# Single edits to a minibinder against 4-hydroxybenzoyl-CoA thioesterase

The target was 4-hydroxybenzoyl-CoA thioesterase from Pseudomonadota.

Target sequence: MPPHRHAHRVLFGDCDPAGIVYYPRFFAWFDRAFHDWLLAHGGHRALCVRLNAVGFGLTAADARFHSPAREGDLLTISLAITTWNARQLSLDYQVHCGDRLIASGNEQRRLFLHNGERIIAGDMLRLKELMDAG

Starting 64-residue minibinder: MIVEAEFRPAENRVRIREGDFVLEGSEEEAREFYAEARKRGKIYFAVSARIEDGVIRARVRRIS

Computed backbone of the complex, before any changes:
Amino acid sequence: MPPHRHAHRVLFGDCDPAGIVYYPRFFAWFDRAFHDWLLAHGGHRALCVRLNAVGFGLTAADARFHSPAREGDLLTISLAITTWNARQLSLDYQVHCGDRLIASGNEQRRLFLHNGERIIAGDMLRLKELMDAG
Amino acid sequence: MIVEAEFRPAENRVRIREGDFVLEGSEEEAREFYAEARKRGKIYFAVSARIEDGVIRARVRRIS
Repeated sequence: MPPHRHAHRVLFGDCDPAGIVYYPRFFAWFDRAFHDWLLAHGGHRALCVRLNAVGFGLTAADARFHSPAREGDLLTISLAITTWNARQLSLDYQVHCGDRLIASGNEQRRLFLHNGERIIAGDMLRLKELMDAG
Repeated sequence: MIVEAEFRPAENRVRIREGDFVLEGSEEEAREFYAEARKRGKIYFAVSARIEDGVIRARVRRIS
């Protein structure tokens, strides 16, 4: 599968007083890129209805920050899948401003299902089957 | 010098440690810490961060 790309324009509110993007914003932007990718396949809500799912919960994430981003920068967030098995979906992210690598990151997500009043872990390959079927 | 930062978004609690110095407070208080540092010529840049169990932990380096 080719990498999914998502664009974000850095705004004043994304930055700390030094004018550099406040680092937790990157995790929000990874999440946005993930949901933008899901939207190309019907979106979070539609997929969850079909799967009887609560959602695709984030269990772990990390990031490394290579270069500052500032107000006005147009960032491209590239998302690529690294692992897709029954237990989890793992994703890698790269954030560029033009040719400049701003940040890189990784996420691990699980499928969570409704089971009456309880929530249980599901088989993440069910999502893959839906996406492969179109 | 490396600053270690921990952010618990659900509780709006931040802990920042630089050597023996520790600040605990809200995200707003942490941002005020960085703003005051900027007035004294210190600019901080996060080198890495991770999220686990809803907690964000970061390593931050002074770059000025």

All structures and binding changes described here were predicted computationally, and none was measured.

## A49->R

Versus the starting design, the A49->R variant was predicted to be a far weaker binder. In the binder's fourth strand, A49 had rested against target Y23, F27 and F65 while its backbone hydrogen-bonded to target A63. With arginine, the complex could not be modelled reliably. A long, charged side chain probably had no room among three aromatic rings, and A49 was retained.

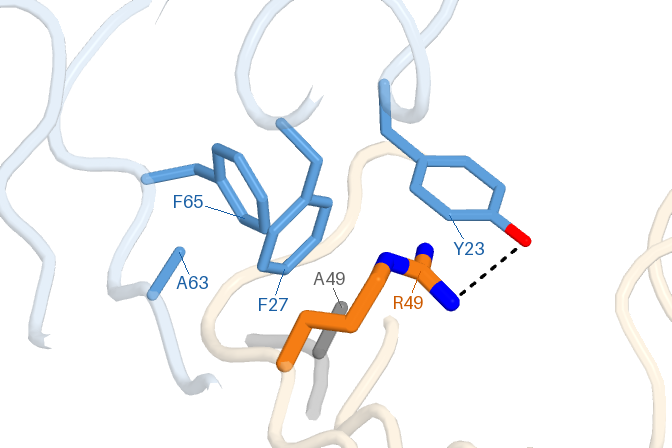
A49->R, with the old side chain in gray, the new one in orange, and target Y23, F27, A63 and F65 in blue. Each close-up shows one of several predicted models, with close polar atoms joined by dashes; only those that persist from model to model count as bonds in the text.

## F45->L

For F45->L, the prediction was that binding went down. F45, also in the binder's fourth strand, had lain against target F65 and the loop residues S67 and P68. The variant had no dependable placement on the target. Leucine is hydrophobic too, but its shorter, branched shape may have covered this surface less well than the flat ring. The edit was dropped.

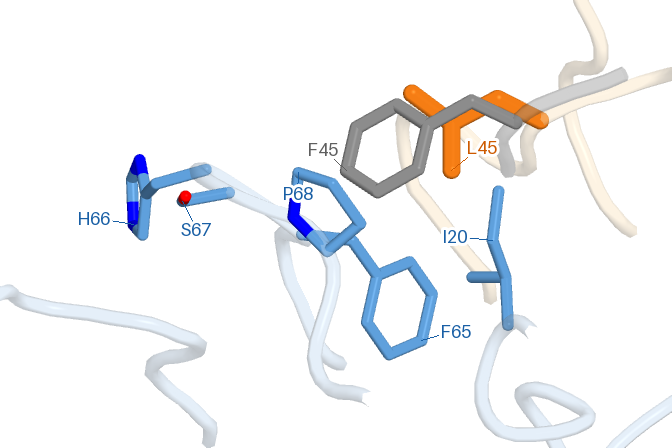
F45->L with target I20, F65, H66, S67 and P68.

## S48->Q

Our model estimated that S48->Q diminished binding. Binder S48 had only grazed target A63, R64 and F65, and the variant's bound arrangement was uncertain, so the contacts did not explain the loss. Because both neighbouring binder residues made backbone hydrogen bonds to the target strand, a longer side chain may have disturbed the pairing. The starting design remained the best so far.

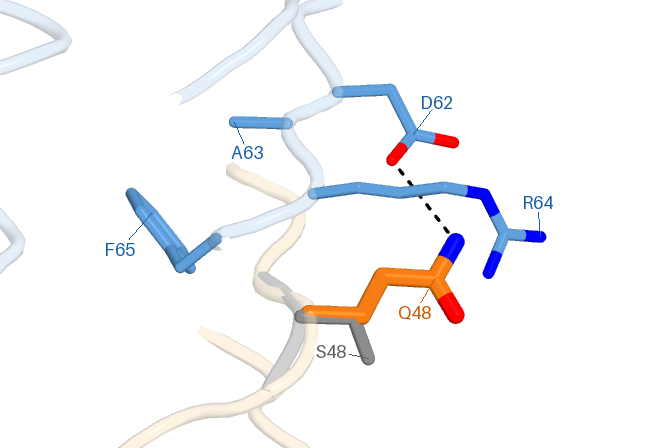
S48->Q beside target D62, A63, R64 and F65.

## A5->V

Compared with the starting design, the A5->V variant was expected to be the stronger binder. Position 5, in the binder's first strand, made only marginal contact with target Y23 before and after the edit, so no new contact accounted for the gain. Valine favors strand conformations and may have filled out the binder's core. The variant became the best design so far.

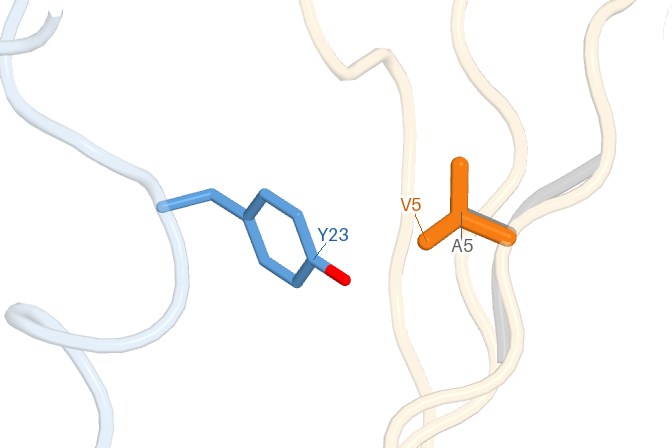
A5->V near target Y23.

## A46->M

The computed call for A46->M was that binding fell sharply. A46, in the binder's fourth strand, had tucked its methyl group against target Y23 and F65. Methionine gave no trustworthy model of the complex. The gap beside these rings was probably too shallow for a long side chain, even a flexible, hydrophobic one. Alanine was kept.

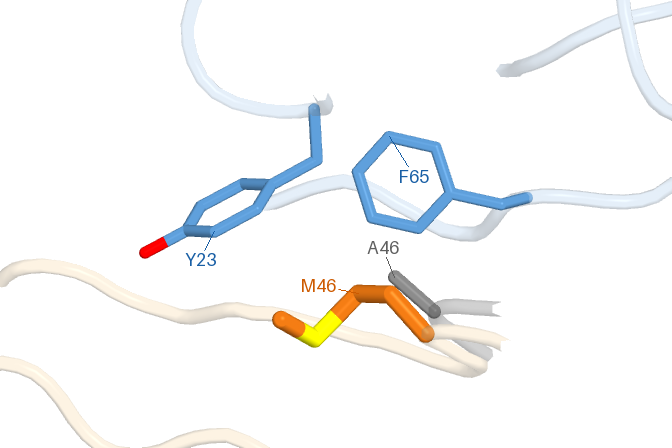
A46->M with target Y23 and F65.

## I51->L

The model estimated that I51->L boosted binding. In the binder's fourth strand, I51 had contacted target F27 and A61. Leucine lay against F27 and L58 instead and preserved the backbone hydrogen bond to A61. Nearby, binder I56 exchanged its contact with target Y23 for one with F27. Moving the side-chain branch one carbon outward apparently suited this hydrophobic patch without adding bulk. The edit was carried forward with A5->V.

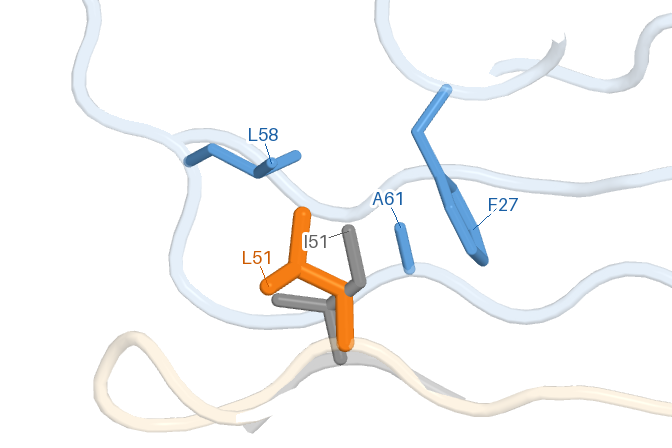
I51->L among target F27, L58 and A61.

## A58->L

Versus the best design so far, the A58->L variant was predicted to bind much more weakly. Both residues touched target Y23 from the binder's fifth strand, and binder E52 gained a contact with target A60. In the binder's helix, however, E27 lost its hydrogen bond and packing with target Y22, and R31 lost its hydrogen bond to the target C15 backbone. Leucine may have acted as a wedge that lifted the helix away. It was not kept.

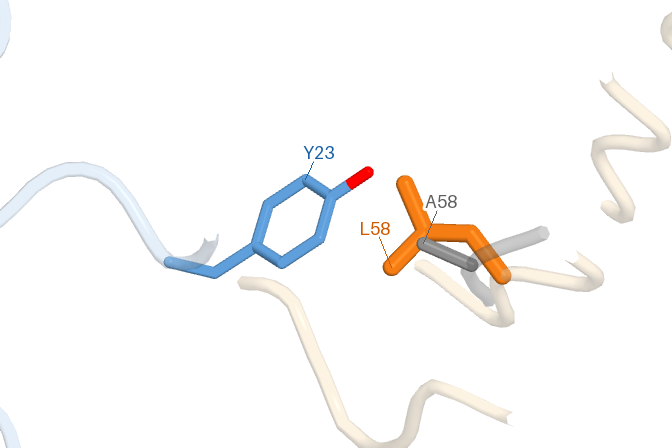
A58->L against target Y23.

## A49->V

For A49->V, predicted binding was down by a large margin. Binder A49 had fitted among target Y23, F27 and F65 and paired with the A63 backbone, whereas the valine variant could not be positioned with confidence. Valine is uncharged and only modestly larger than alanine, so together with the arginine result this suggested a strict size limit. A49 stayed.

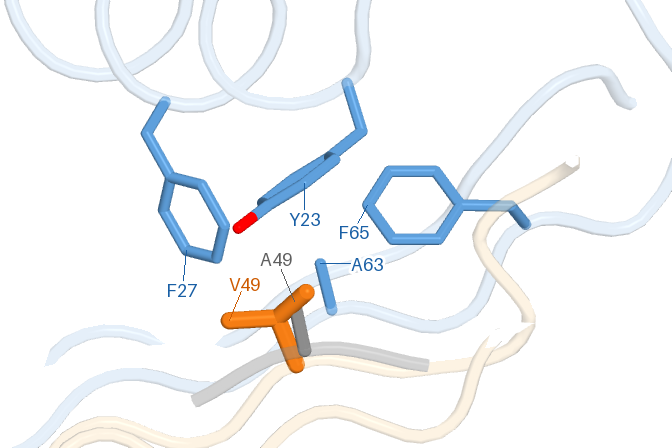
A49->V with target Y23, F27, A63 and F65.

## F45->M

By the model's estimate, F45->M left binding about unchanged. In the best design so far, binder F45 contacted target I20, F65, H66, S67 and P68, of which methionine retained I20, S67 and P68. An aromatic ring therefore seemed dispensable, and the longer, unbranched chain may have followed the surface more readily than leucine had. With no clear gain, F45 was retained.

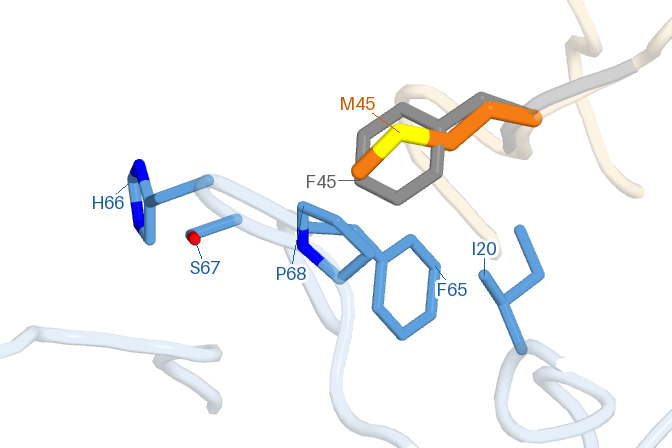
F45->M beside target I20, F65, H66, S67 and P68.

## E27->W

Against the best design so far, the E27->W variant was modelled as a far weaker binder. E27, in the binder's helix, had hydrogen-bonded to target Y22 and rested against it. Tryptophan did both as well, so the contacts left the loss unexplained. Its bulk or the removal of the negative charge may have been responsible. The edit was discarded.

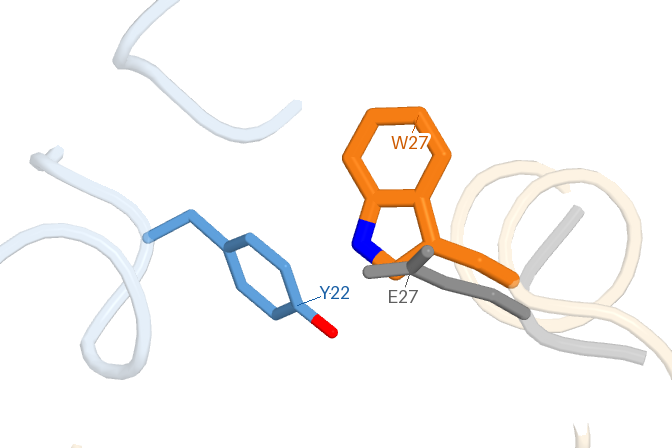
E27->W next to target Y22.

## V60->L

The prediction for V60->L was that binding went up. V60, in the binder's fifth strand, had made no persistent contact with the target, whereas leucine reached target Y23. The added length probably closed a gap and buried more of the ring. This contrasted with binder position 58, where alanine already touched Y23 and leucine was costly. The edit joined A5->V + I51->L in the best design so far.

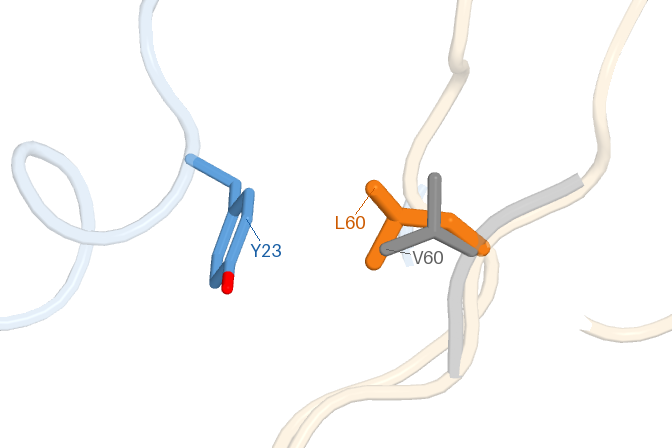
V60->L with target Y23.

## Y34->E

Our model estimated that Y34->E greatly diminished binding. Y34, in the binder's helix, had only brushed target P17, and glutamate made no lasting target contact. Packing was also lost between binder I43 and target A18, and between binder L51 and target L58. These wider changes suggested that the ring supported the binder's shape in a way that a smaller, charged side chain could not. Y34 was kept.

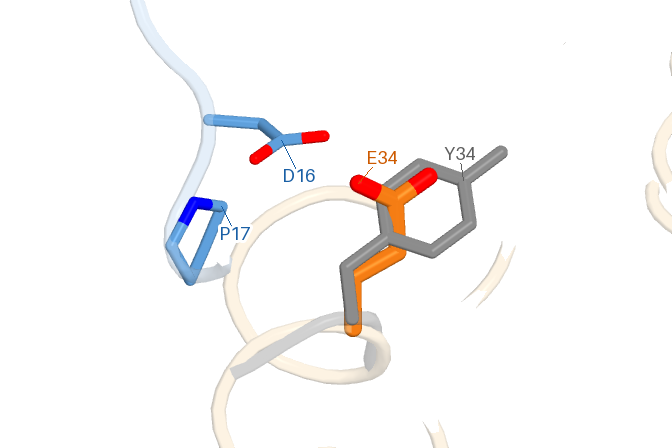
Y34->E near target D16 and P17.

## R59->M

Versus the best design so far, the R59->M variant was predicted to bind about equally well. Neither side chain engaged the target consistently from this position in the binder's fifth strand. Side chains alternate faces along a strand, so residue 59 probably pointed away from the face on which A58 and L60 met target Y23. The edit was not carried forward.

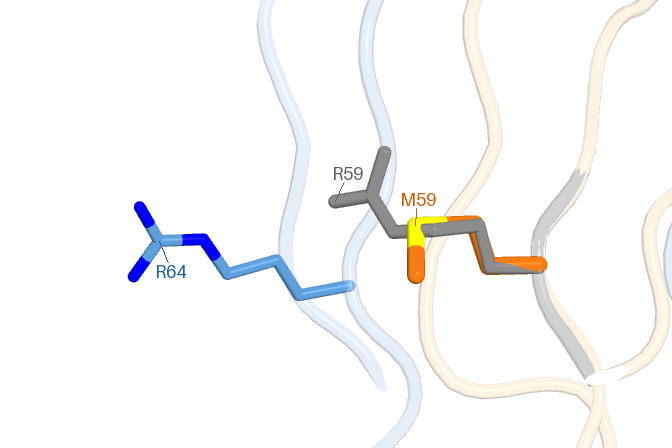
R59->M with target R64.

## F7->W

For F7->W, the computed call was a drop in binding. Both rings contacted target P24 from the binder's first strand. With tryptophan, binder R31 gained packing against target Y22, but binder L51 and I56 lost their contacts with target L58 and F27, respectively. The larger ring may have shifted the binder enough to loosen that hydrophobic patch. F7 remained.

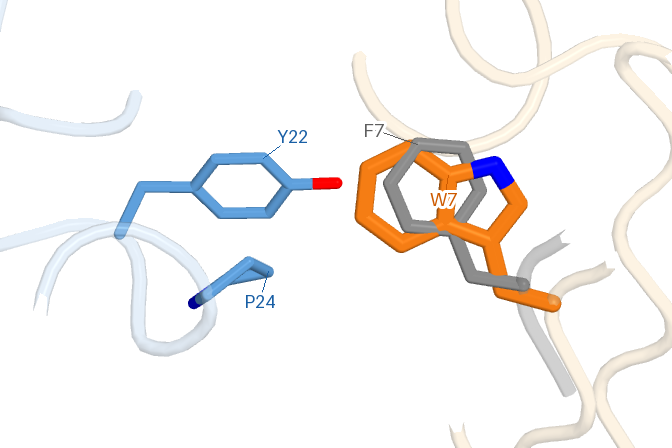
F7->W beside target Y22 and P24.

## F45->Y

The model estimated that F45->Y did not appreciably change binding. Binder F45 had touched target I20, F65, S67 and P68. Tyrosine kept only the I20 contact, while binder R31 gained one with target Y22. As with methionine, the full set of phenylalanine contacts appeared unnecessary, although the leucine result indicated that hydrophobicity alone was not enough. F45 was again retained.

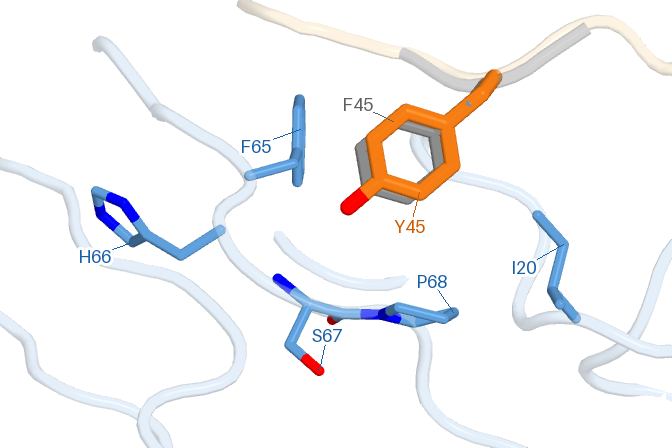
F45->Y with target I20, F65, H66, S67 and P68.

## A58->L

Relative to the best design so far, which now carried L60, the A58->L variant was again expected to be a far weaker binder. Position 58 still met target Y23, and binder R38 gained a contact with target P17. As before, binder E27 lost its hydrogen bond and packing with target Y22, and binder R31 lost its bond to the target C15 backbone. The recurrence supported the inference that bulk here displaced the helix, and A58 stayed.

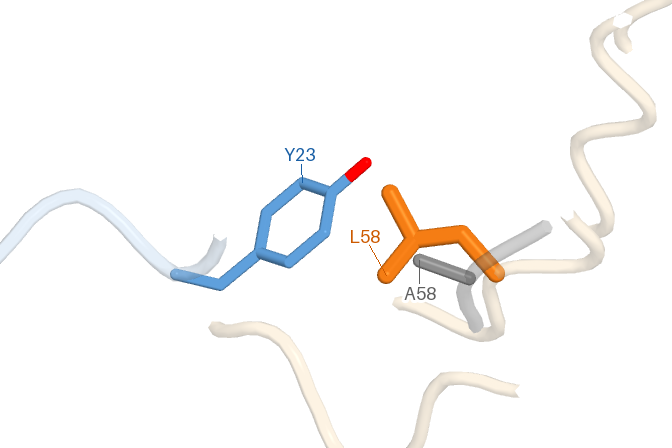
A58->L next to target Y23.

## R31->M

For R31->M, predicted binding was up. R31, in the binder's helix, had donated a hydrogen bond to the backbone of target C15. Methionine gave up that bond and lay against target Y22. A flexible, sulfur-containing side chain suits an aromatic ring, and this packing may have been worth more than a hydrogen bond that required partly stripping water from a charged group. The edit was kept.

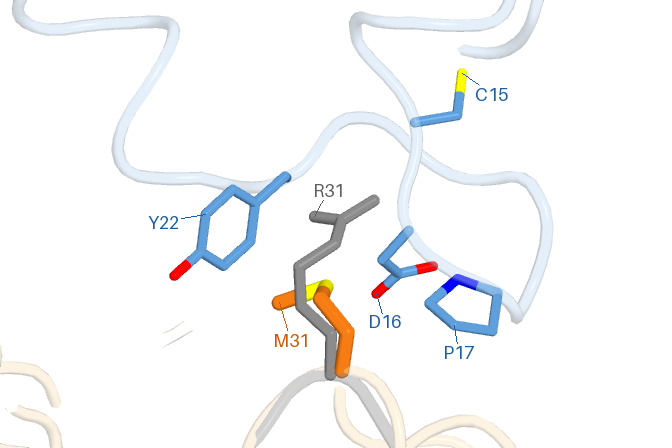
R31->M among target C15, D16, P17 and Y22.

## The resulting design

The best design overall carried A5->V + R31->M + I51->L + V60->L. It was predicted to bind far better than the starting design, and its interface was modelled with confidence.

Final sequence: MIVEVEFRPAENRVRIREGDFVLEGSEEEAMEFYAEARKRGKIYFAVSARLEDGVIRARLRRIS

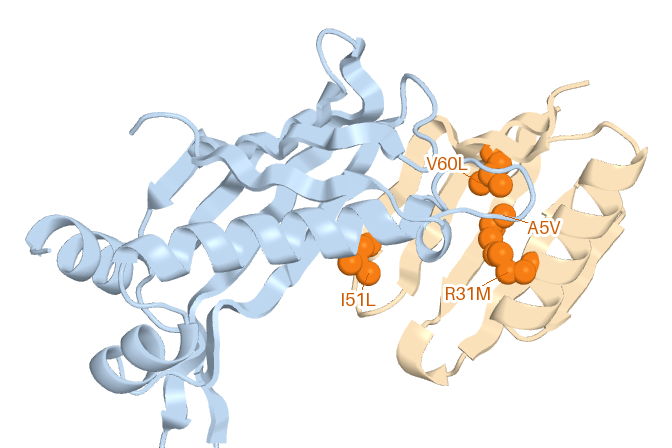
The final complex, with the target in pale blue, the binder in pale orange, and the side chains that differ from the start as orange spheres.

## What the predictions favored for this target

The predictions favored a binder strand paired with the target's strand, with binder V47, A49 and L51 making backbone hydrogen bonds to target F65, A63 and A61. Alongside, binder R50 formed a salt bridge with target D62, although its contribution was not tested.

Around target Y23, F27 and F65, the preferred side chains were nonpolar and apparently sized to the available space. Alanine was favored at binder positions 46, 49 and 58, leucine at 51 and 60, and valine at 5. Binder position 45 accepted phenylalanine, methionine or tyrosine about equally, and phenylalanine at position 7 suited target P24.

Against the target loop containing P17 and Y22, the favored binder helix offered glutamate at 27 for a hydrogen bond, methionine at 31 for packing, and tyrosine at 34.

The predictions argued most strongly against enlarging binder A46, A49 or A58, and against tryptophan at 27 or glutamate at 34. Less severely, they disfavored tryptophan at 7, leucine at 45 and glutamine at 48.